The target is a Fibrobacter succinogenes major paralogous domain-containing protein from Hymenobacter.

Target sequence: MSVNYAGNGGIKVGTKPHYGTFFKHADLNTIPVPAGWRIPTKQDYVKLLASQGLTLNSWESTDGADLASKRRLGQLMATSGWLKQDGYATNSSGFTAVPANLQVTNGSPNGEGTNCLLWTAEKNAEDSPVAFQIIQLPSDTYAAFGSYAVGYNPAHLPVRLVRDK

Starting binder: SLREEQEKRVERLLKYFYRNGLFVDEEIFEIIQRIMKVFAEFLEEEDEEEIEELMERLEELMEELMELYRKLRQ

Folding the sequences together gives this model.
Amino acid sequence: MSVNYAGNGGIKVGTKPHYGTFFKHADLNTIPVPAGWRIPTKQDYVKLLASQGLTLNSWESTDGADLASKRRLGQLMATSGWLKQDGYATNSSGFTAVPANLQVTNGSPNGEGTNCLLWTAEKNAEDSPVAFQIIQLPSDTYAAFGSYAVGYNPAHLPVRLVRDK
Amino acid sequence: SLREEQEKRVERLLKYFYRNGLFVDEEIFEIIQRIMKVFAEFLEEEDEEEIEELMERLEELMEELMELYRKLRQ
């Protein structure tokens, strides 16, 4: 997977260009995706986790309290920007998950530092868009999939592009 | 213990809101941020009286969060 897509068509945080552009899920189809690239599926993120020795449980979550699992997840996390500086965010994989949280309309809510949220191409059985999450709670640091209902104030999240090969 | 049970209750509530994207609402997100801050203090506190005060604060914030959530679901 590349870095967070930073092209036009969504909300940008000008002081944080590495966060990329935040899109409504419905607007992902406006991205001029290069030939041989696509929007990630859930399975692409499952494979990313597996590449670091992580598996999801029956609730589609890693074990955020397990020390070994937290260390493995830290291999995907940017070395700066996370509020909890416990030494696990090493970025040894180079994936560089940044805790950009989400945006809603211009002038979006605060909340950087605890959540990396990245769109997948998929929706769940209730037709809600699905995102890959890395969440840093005081007690746990875990990866999971979350579903975001389309509502009156839709979430705008960053997205990465993945090469088909 | 009561401390361990409260920790799990707070953790489950936060994970529920993150799994379902409920923190998109600005007022919900602000309460979640307050819960996160008090929860961090609770996890590190060693004084029994301070732990009890932090448990009460967490309970109040979680109830405030659930009241707002129920209102928004109407």
């Amino acid at each position: 997977m590349s870095v967070n897509y930073a092209g036009n068509g969504g909300i940008k945080v000008g002081t944080k260009p590495h966060y990329g552009t935040f899109f409504k899920h419905a607007d992902l189809n406006t991205i001029p995706v290069p030939a041989g690239w696509r929007i990630p599926t859930k399975q692409d993120y499952v494979k990313l986790l597996a590449s670091q020795g992580l598996t999801l449980n029956s609730w589609e979550s890693t074990d955020g309290a397990d020390l070994a699992s937290k260390r493995r997840l830290g291999q995907l996390m940017a070395t700066s920007g996370w509020l909890k500086q416990d030494g696990y965010a090493t970025n040894s994989s180079g994936f560089t998950a940044v805790p950009a949280n989400l945006q809603v309309t211009n002038g979006s809510p605060n909340g950087e530092g605890t959540n990396c949220l990245l769109w997948t191409a998929e929706k769940n059985a209730e037709d809600s868009p699905v995102a890959f999450q890395i969440i840093q709670l005081p007690s746990d640091t875990y990866a999971a999939f979350g579903s975001y209902a389309v509502g009156y104030n839709p979430a705008h999240l960053p997205v990465r592009l993945v090469r088909d090969k | 213990s009561l401390r361990e049970e409260q920790e799990k209750r707070v953790e489950r509530l936060l994970k529920y809101f993150y799994r379902n994207g409920l923190f998109v609402d600005e007022e919900i997100f602000e309460i979640i941020q307050r819960i996160m801050k008090v929860f961090a203090e609770f996890l590190e506190e060693e004084d029994e009286e301070e732990i009890e005060e932090l448990m009460e604060r967490l309970e109040e914030l979680m109830e405030e969060l659930m009241e707002l959530y129920r209102k928004l679901r109407q």

All structures here are computed, as is every verdict on whether a change strengthens, weakens or maintains binding; none is measured.

What happens when Q6M, in the binder's first helix, is combined with V24A, in the loop that follows?

Result: Predicted binding is stronger, and this mutant becomes the running best. Position 6 has no lasting hold on the target with either side chain. The smaller A24 trades the target's A155 for L102, while binder K15 gains a salt bridge to target D63 and binder L22 meets target Y152. The loop may settle more comfortably, but neither replacement can be credited alone.

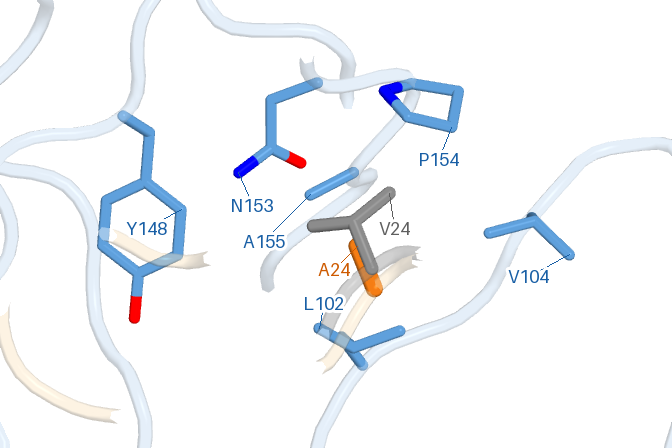
V24A near target L102 and A155, with the old side chain gray, the new one orange and target residues blue. Only one of the repeated predictions is pictured each time, with dashes for its possible hydrogen bonds; only those that persist from model to model count as bonds in the text.

Does E26A, in the binder's second helix, make a difference?

Result: Predicted binding is about the same, so the running best stands. Neither glutamate nor alanine engages the target consistently. Binder G21 gains a backbone hydrogen bond to target S147, while binder A24 leaves L102.

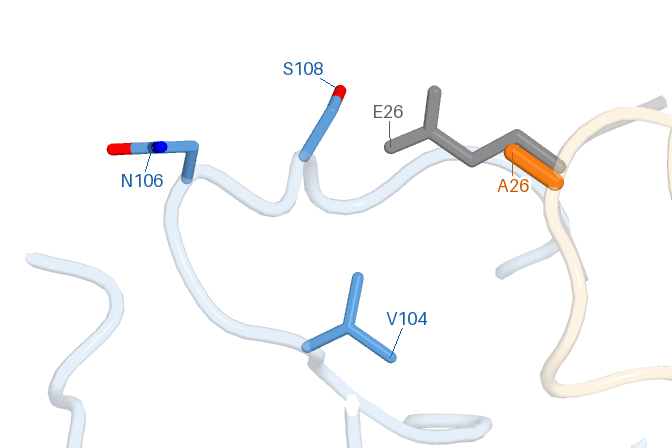
E26A with target V104, N106 and S108.

How about I28V, which trims a methyl group from the same helix?

Result: The replacement is predicted to be tolerated, but is not kept. I28 only grazes target Y152, and valine falls short of it. Binder L22 and A24 also lose touch with Y152 and L102, suggesting that these contacts contribute little.

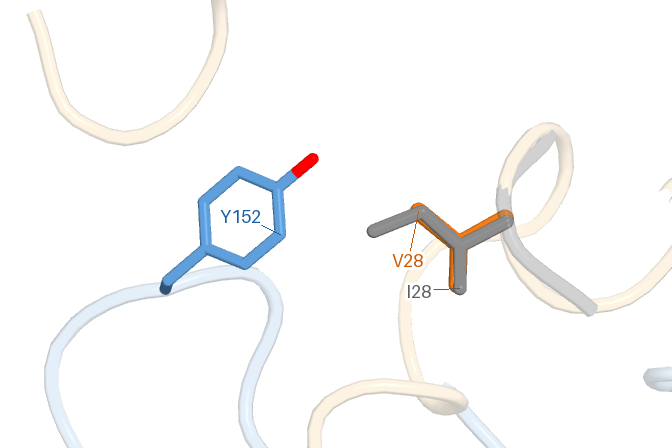
I28V beside target Y152.

What do E11N and R19E do together in the first helix?

Result: They leave predicted binding roughly level and are not adopted. N11 preserves a hydrogen bond to target S139 and removes a negative charge near target D140. E19 gives up arginine's bond to the target's W59 backbone, instead bonding to Y142 and resting against A144. Binder K15 loses its salt bridge to D63, so gains and losses may cancel.

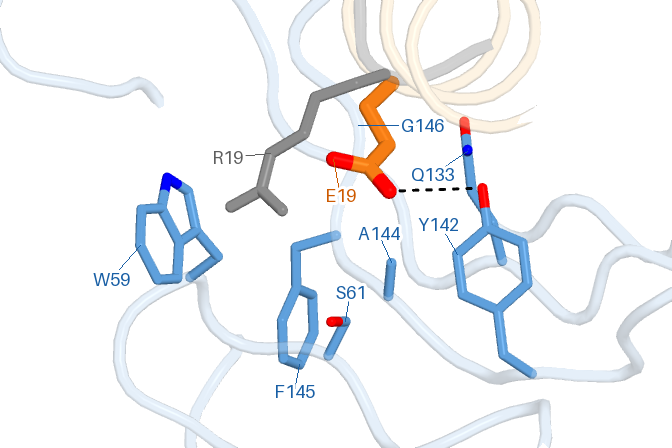
R19E among target W59, Y142 and A144.

What does the rigid ring of E26P do near the start of the second helix?

Result: Little change in binding is predicted, and the running best stays. Proline brushes target N106 and G107, where glutamate had no regular partner. A helix's first turn often accommodates proline, which may explain the tolerance.

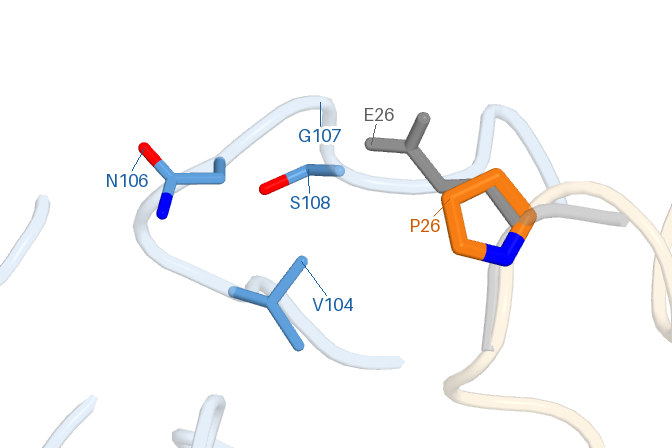
E26P next to target N106 and G107.

How does the first helix respond to K15Q with N20R?

Result: Predicted binding is weaker, and the pair is dropped. K15 lies against target L137 and Y142 while forming salt bridges with D63 and D140; neutral glutamine keeps only Y142. Position 20 skims the target near S147 before and after. The lost charge pairing is the likelier cause, though the replacements are not separated.

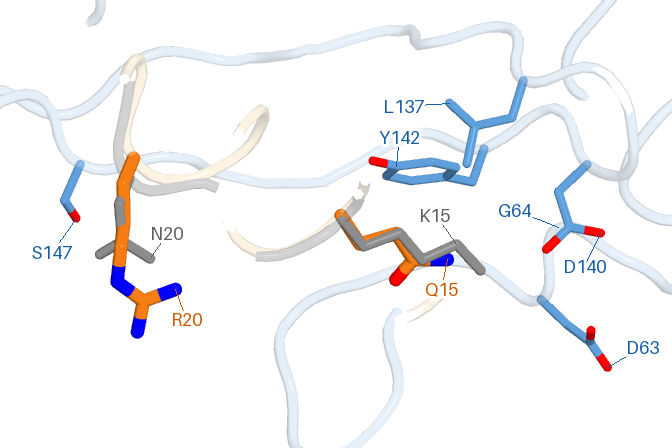
K15Q and N20R with target D63, L137, D140, Y142 and S147.

What if R19F puts an aromatic ring in the first helix?

Result: This is expected to hurt badly and is discarded. Phenylalanine leans on target Y142 and A144 and retains the backbone bond to S147, but loses arginine's hydrogen bond to W59. E19 also lacked that bond in a tolerated mutant, so its loss is an incomplete explanation. The site may prefer a flexible, polar side chain.

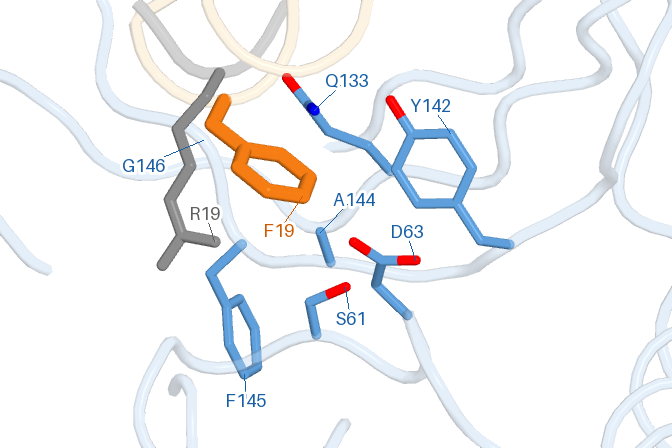
R19F near target D63, Y142 and A144.

What comes of F29N, swapping a ring for a small amide in the second helix?

Result: The replacement is predicted to be advantageous and joins the running best. F29 lay against target N110 and G111. Asparagine instead hydrogen-bonds to the N110 backbone, and binder Q33 now touches N110 too. This target loop offers polar backbone groups, which plausibly suit an amide better than a hydrophobic ring.

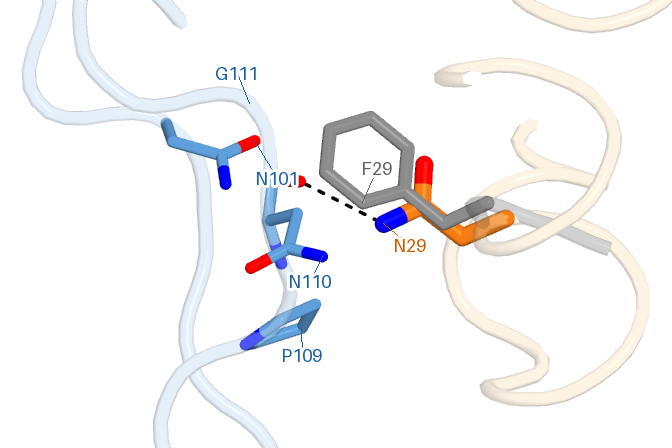
F29N beside target N110 and G111.

How does the binder fare with A24N in the loop and N29Y in the second helix?

Result: Predicted binding is much weaker, and neither replacement is kept. N24 touches target L102 and bonds to the N153 backbone, where alanine made only glancing contacts. Y29 covers target P109, N110 and G111 and hydrogen-bonds to N101 and the G111 backbone, but the bond to N110 disappears. The added contacts do not explain the decline; bulk at 29 is one suspect.

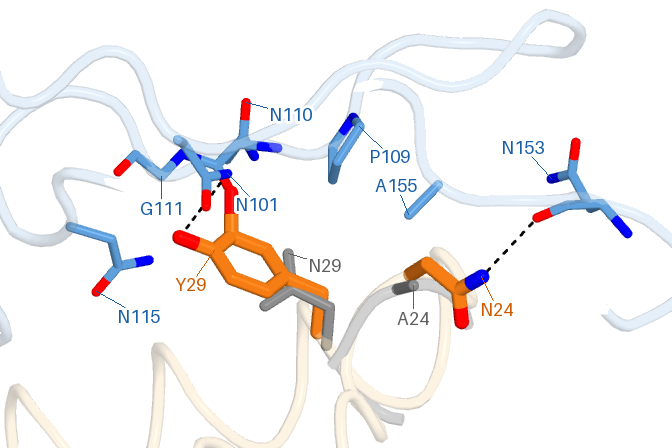
N29Y and A24N with target N101, P109, N110, G111 and N153.

What is the effect of a positive charge, M36R, in the second helix?

Result: Predicted binding holds steady, leaving the running best unchanged. Methionine sits against target T114, L137 and P138. Arginine keeps T114 and L137 and trades P138 for a hydrogen bond to the Q136 backbone. Its long carbon stem probably stands in for methionine.

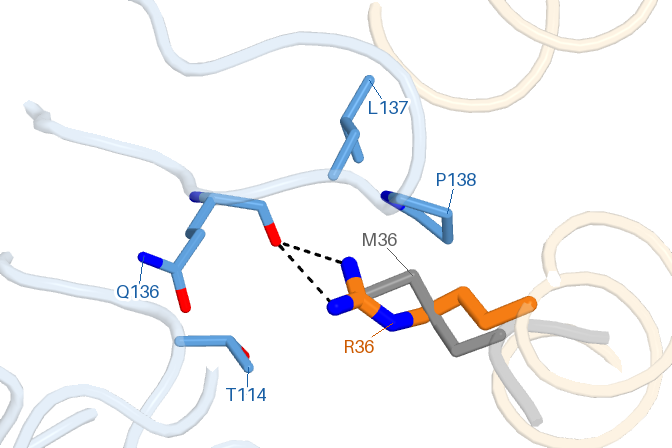
M36R among target T114, Q136, L137 and P138.

What follows when F23D turns a loop residue from aromatic to acidic?

Result: This is expected to help, and the mutant becomes the running best. F23 nestled against target L102, L117 and Y148. Aspartate gives up the leucines but stays against Y148, hydrogen-bonds to it, and bonds through its own backbone to target N110. Binder A24 now rests on Y148 and A155. A short polar side chain seems to seat the loop better, even at the cost of hydrophobic contact.

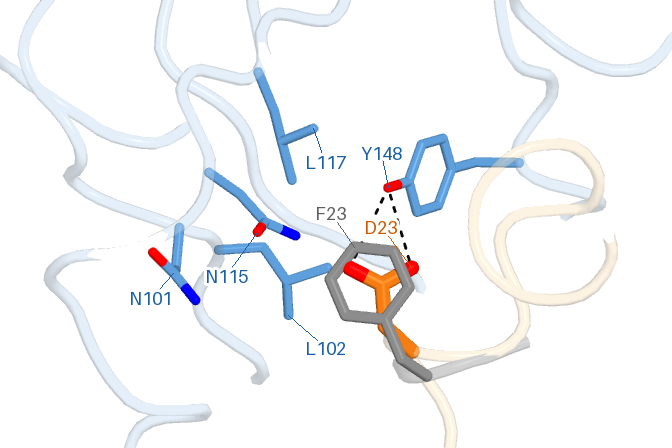
F23D with target L102, L117 and Y148.

What does shortening the side chain with N29S do?

Result: It is predicted to be tolerated without a gain, so N29 stays. Serine makes the same hydrogen bond to the target's N110 backbone, supporting the idea that a small polar group is what this spot needs.

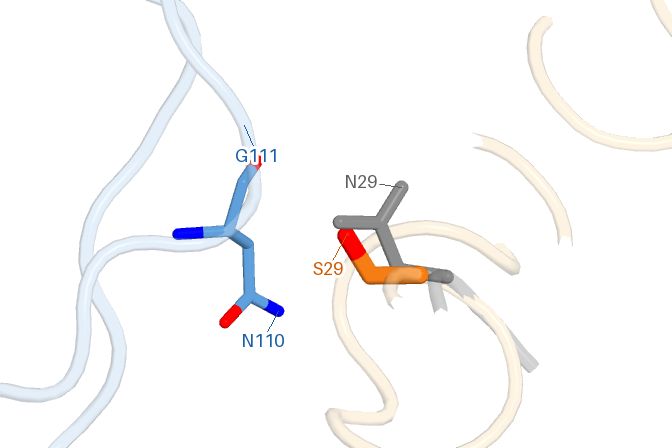
N29S beside target N110 and G111.

How does the binder's loop take to D23P?

Result: The replacement is predicted to be severely damaging and is rejected. Proline loses the hydrogen bonds to target Y148 and N110 and finds no stable partner. Binder A24 also leaves Y148, and N29 loses its bond to N110. With no backbone NH and restricted geometry, proline probably reshapes the loop and disturbs its neighbors.

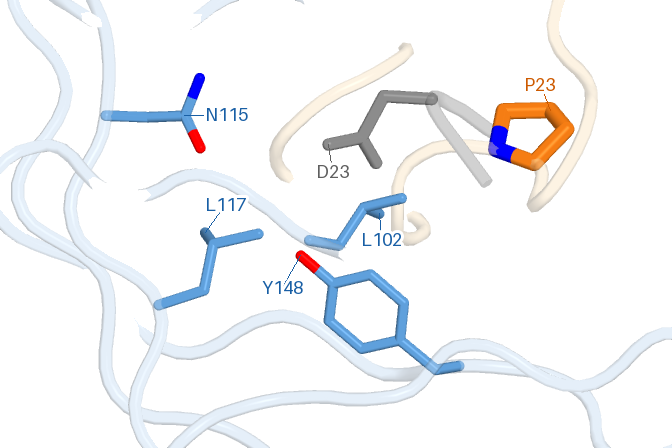
D23P near target L102, L117 and Y148.

What happens when A24G removes the adjacent side chain altogether?

Result: Predicted binding is essentially unchanged, and alanine remains. Its contacts with target Y148 and A155 fade to light touches, and binder D23 loses its backbone bond to N110. Neither the methyl group nor that bond appears essential.

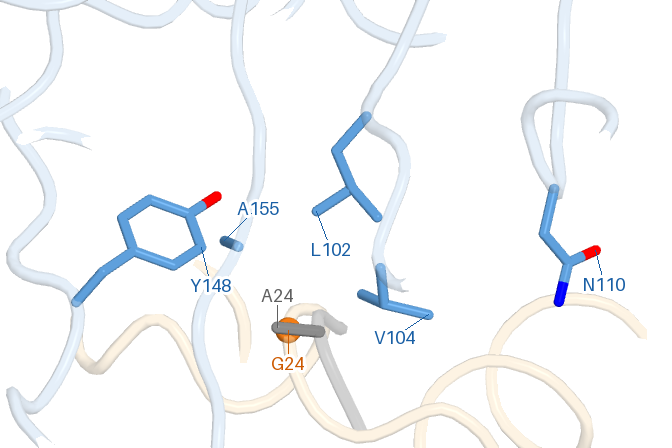
A24G with target L102, Y148 and A155.

Does E26S alter the second helix's hold on the target?

Result: No clear shift in binding is predicted, and it is not adopted. In the current running best, E26 lies against target G107 and bonds to the S108 backbone. Serine merely skims V104 and G107, so those interactions look dispensable.

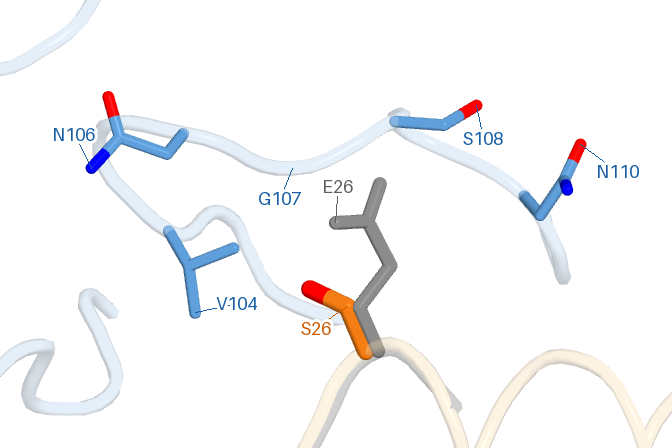
E26S near target V104, G107 and S108.

And if E26S comes with A40I, farther along the same helix?

Result: The pair is predicted to be neutral, so the running best stands. This time serine preserves glutamate's contacts with target G107 and S108, a reminder that modelled details can vary. Isoleucine meets target P138 just as alanine does, and its extra bulk finds no new partner.

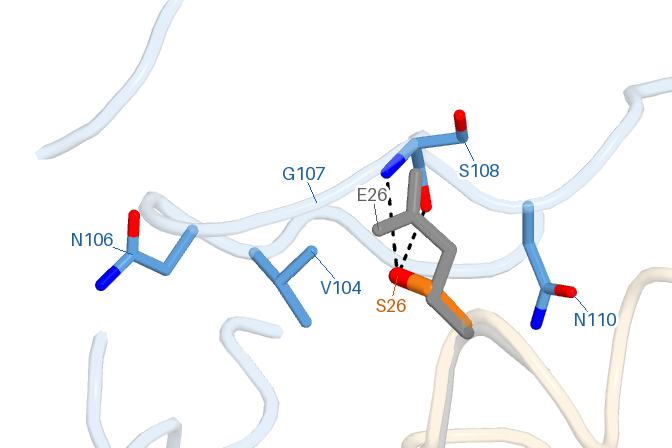
E26S with target G107 and S108.

What about A24S in the loop with M36P in the second helix?

Result: Predicted binding stays about level, and neither is carried forward. S24 keeps target A155 but leaves Y148, while P36 keeps T114 but loses L137 and P138. Binder D23 also loses its links to Y148 and N110. The contacts do not explain this tolerance, and they suggest that D23P suffered from more than missing hydrogen bonds.

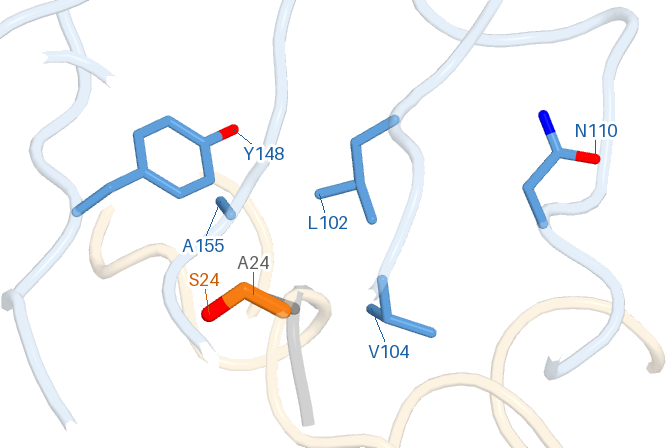
A24S near target Y148 and A155.

How does A24N behave alongside R57E, in the binder's third helix?

Result: Both are predicted to be tolerated, without displacing the running best. N24 retains target Y148 and A155 and adds L102, while position 57 stays clear of the target. This points toward N29Y as the trouble in the earlier A24N mutant, although the loop has since acquired D23.

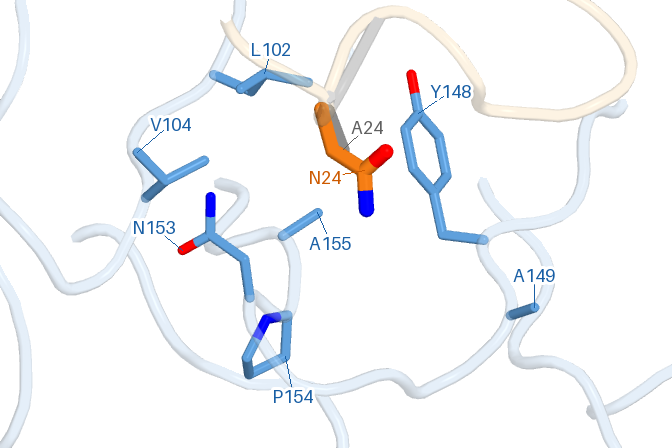
A24N among target L102, Y148 and A155.

The overall best design carries Q6M, F23D, V24A and F29N, and its predicted binding is far stronger than that of the starting binder, with a confidently modelled interface.

Final binder: SLREEMEKRVERLLKYFYRNGLDADEEINEIIQRIMKVFAEFLEEEDEEEIEELMERLEELMEELMELYRKLRQ

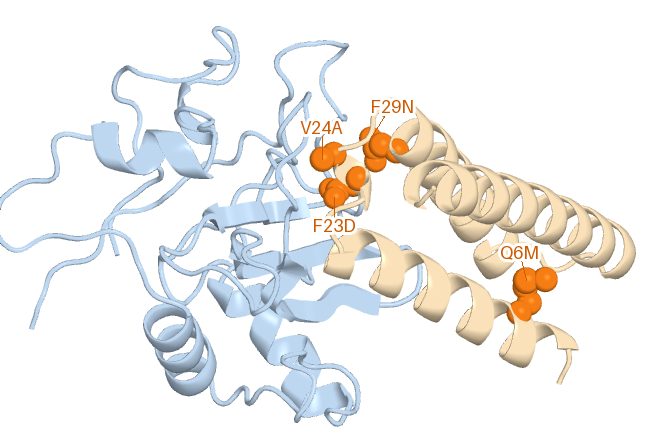
The final complex, with the target pale blue, the binder pale orange and side chains that differ from the start as orange spheres.

The predictions favor a binder with a hydrophobic center and well-placed polar groups around it. Binder L14, Y18, M36, F39, A40 and L43 cover the target patch spanning I135, L137, P138 and S139. Of these, only 36 and 40 were varied, and both accept other side chains. In the first helix, lysine is favored at 15, where it reaches target D63 and D140, and a flexible polar residue at 19, whose backbone pairs with S147.

The clearest predicted gains come from exchanging phenylalanines for short polar residues: aspartate at 23, facing target Y148, and asparagine or serine at 29, bonding to the N110 backbone. Position 24 accepts several small side chains, and 26 is permissive. The predictions argue against phenylalanine at 19 and proline at 23 and, less directly, against removing the charge at 15 or returning a bulky ring to 29.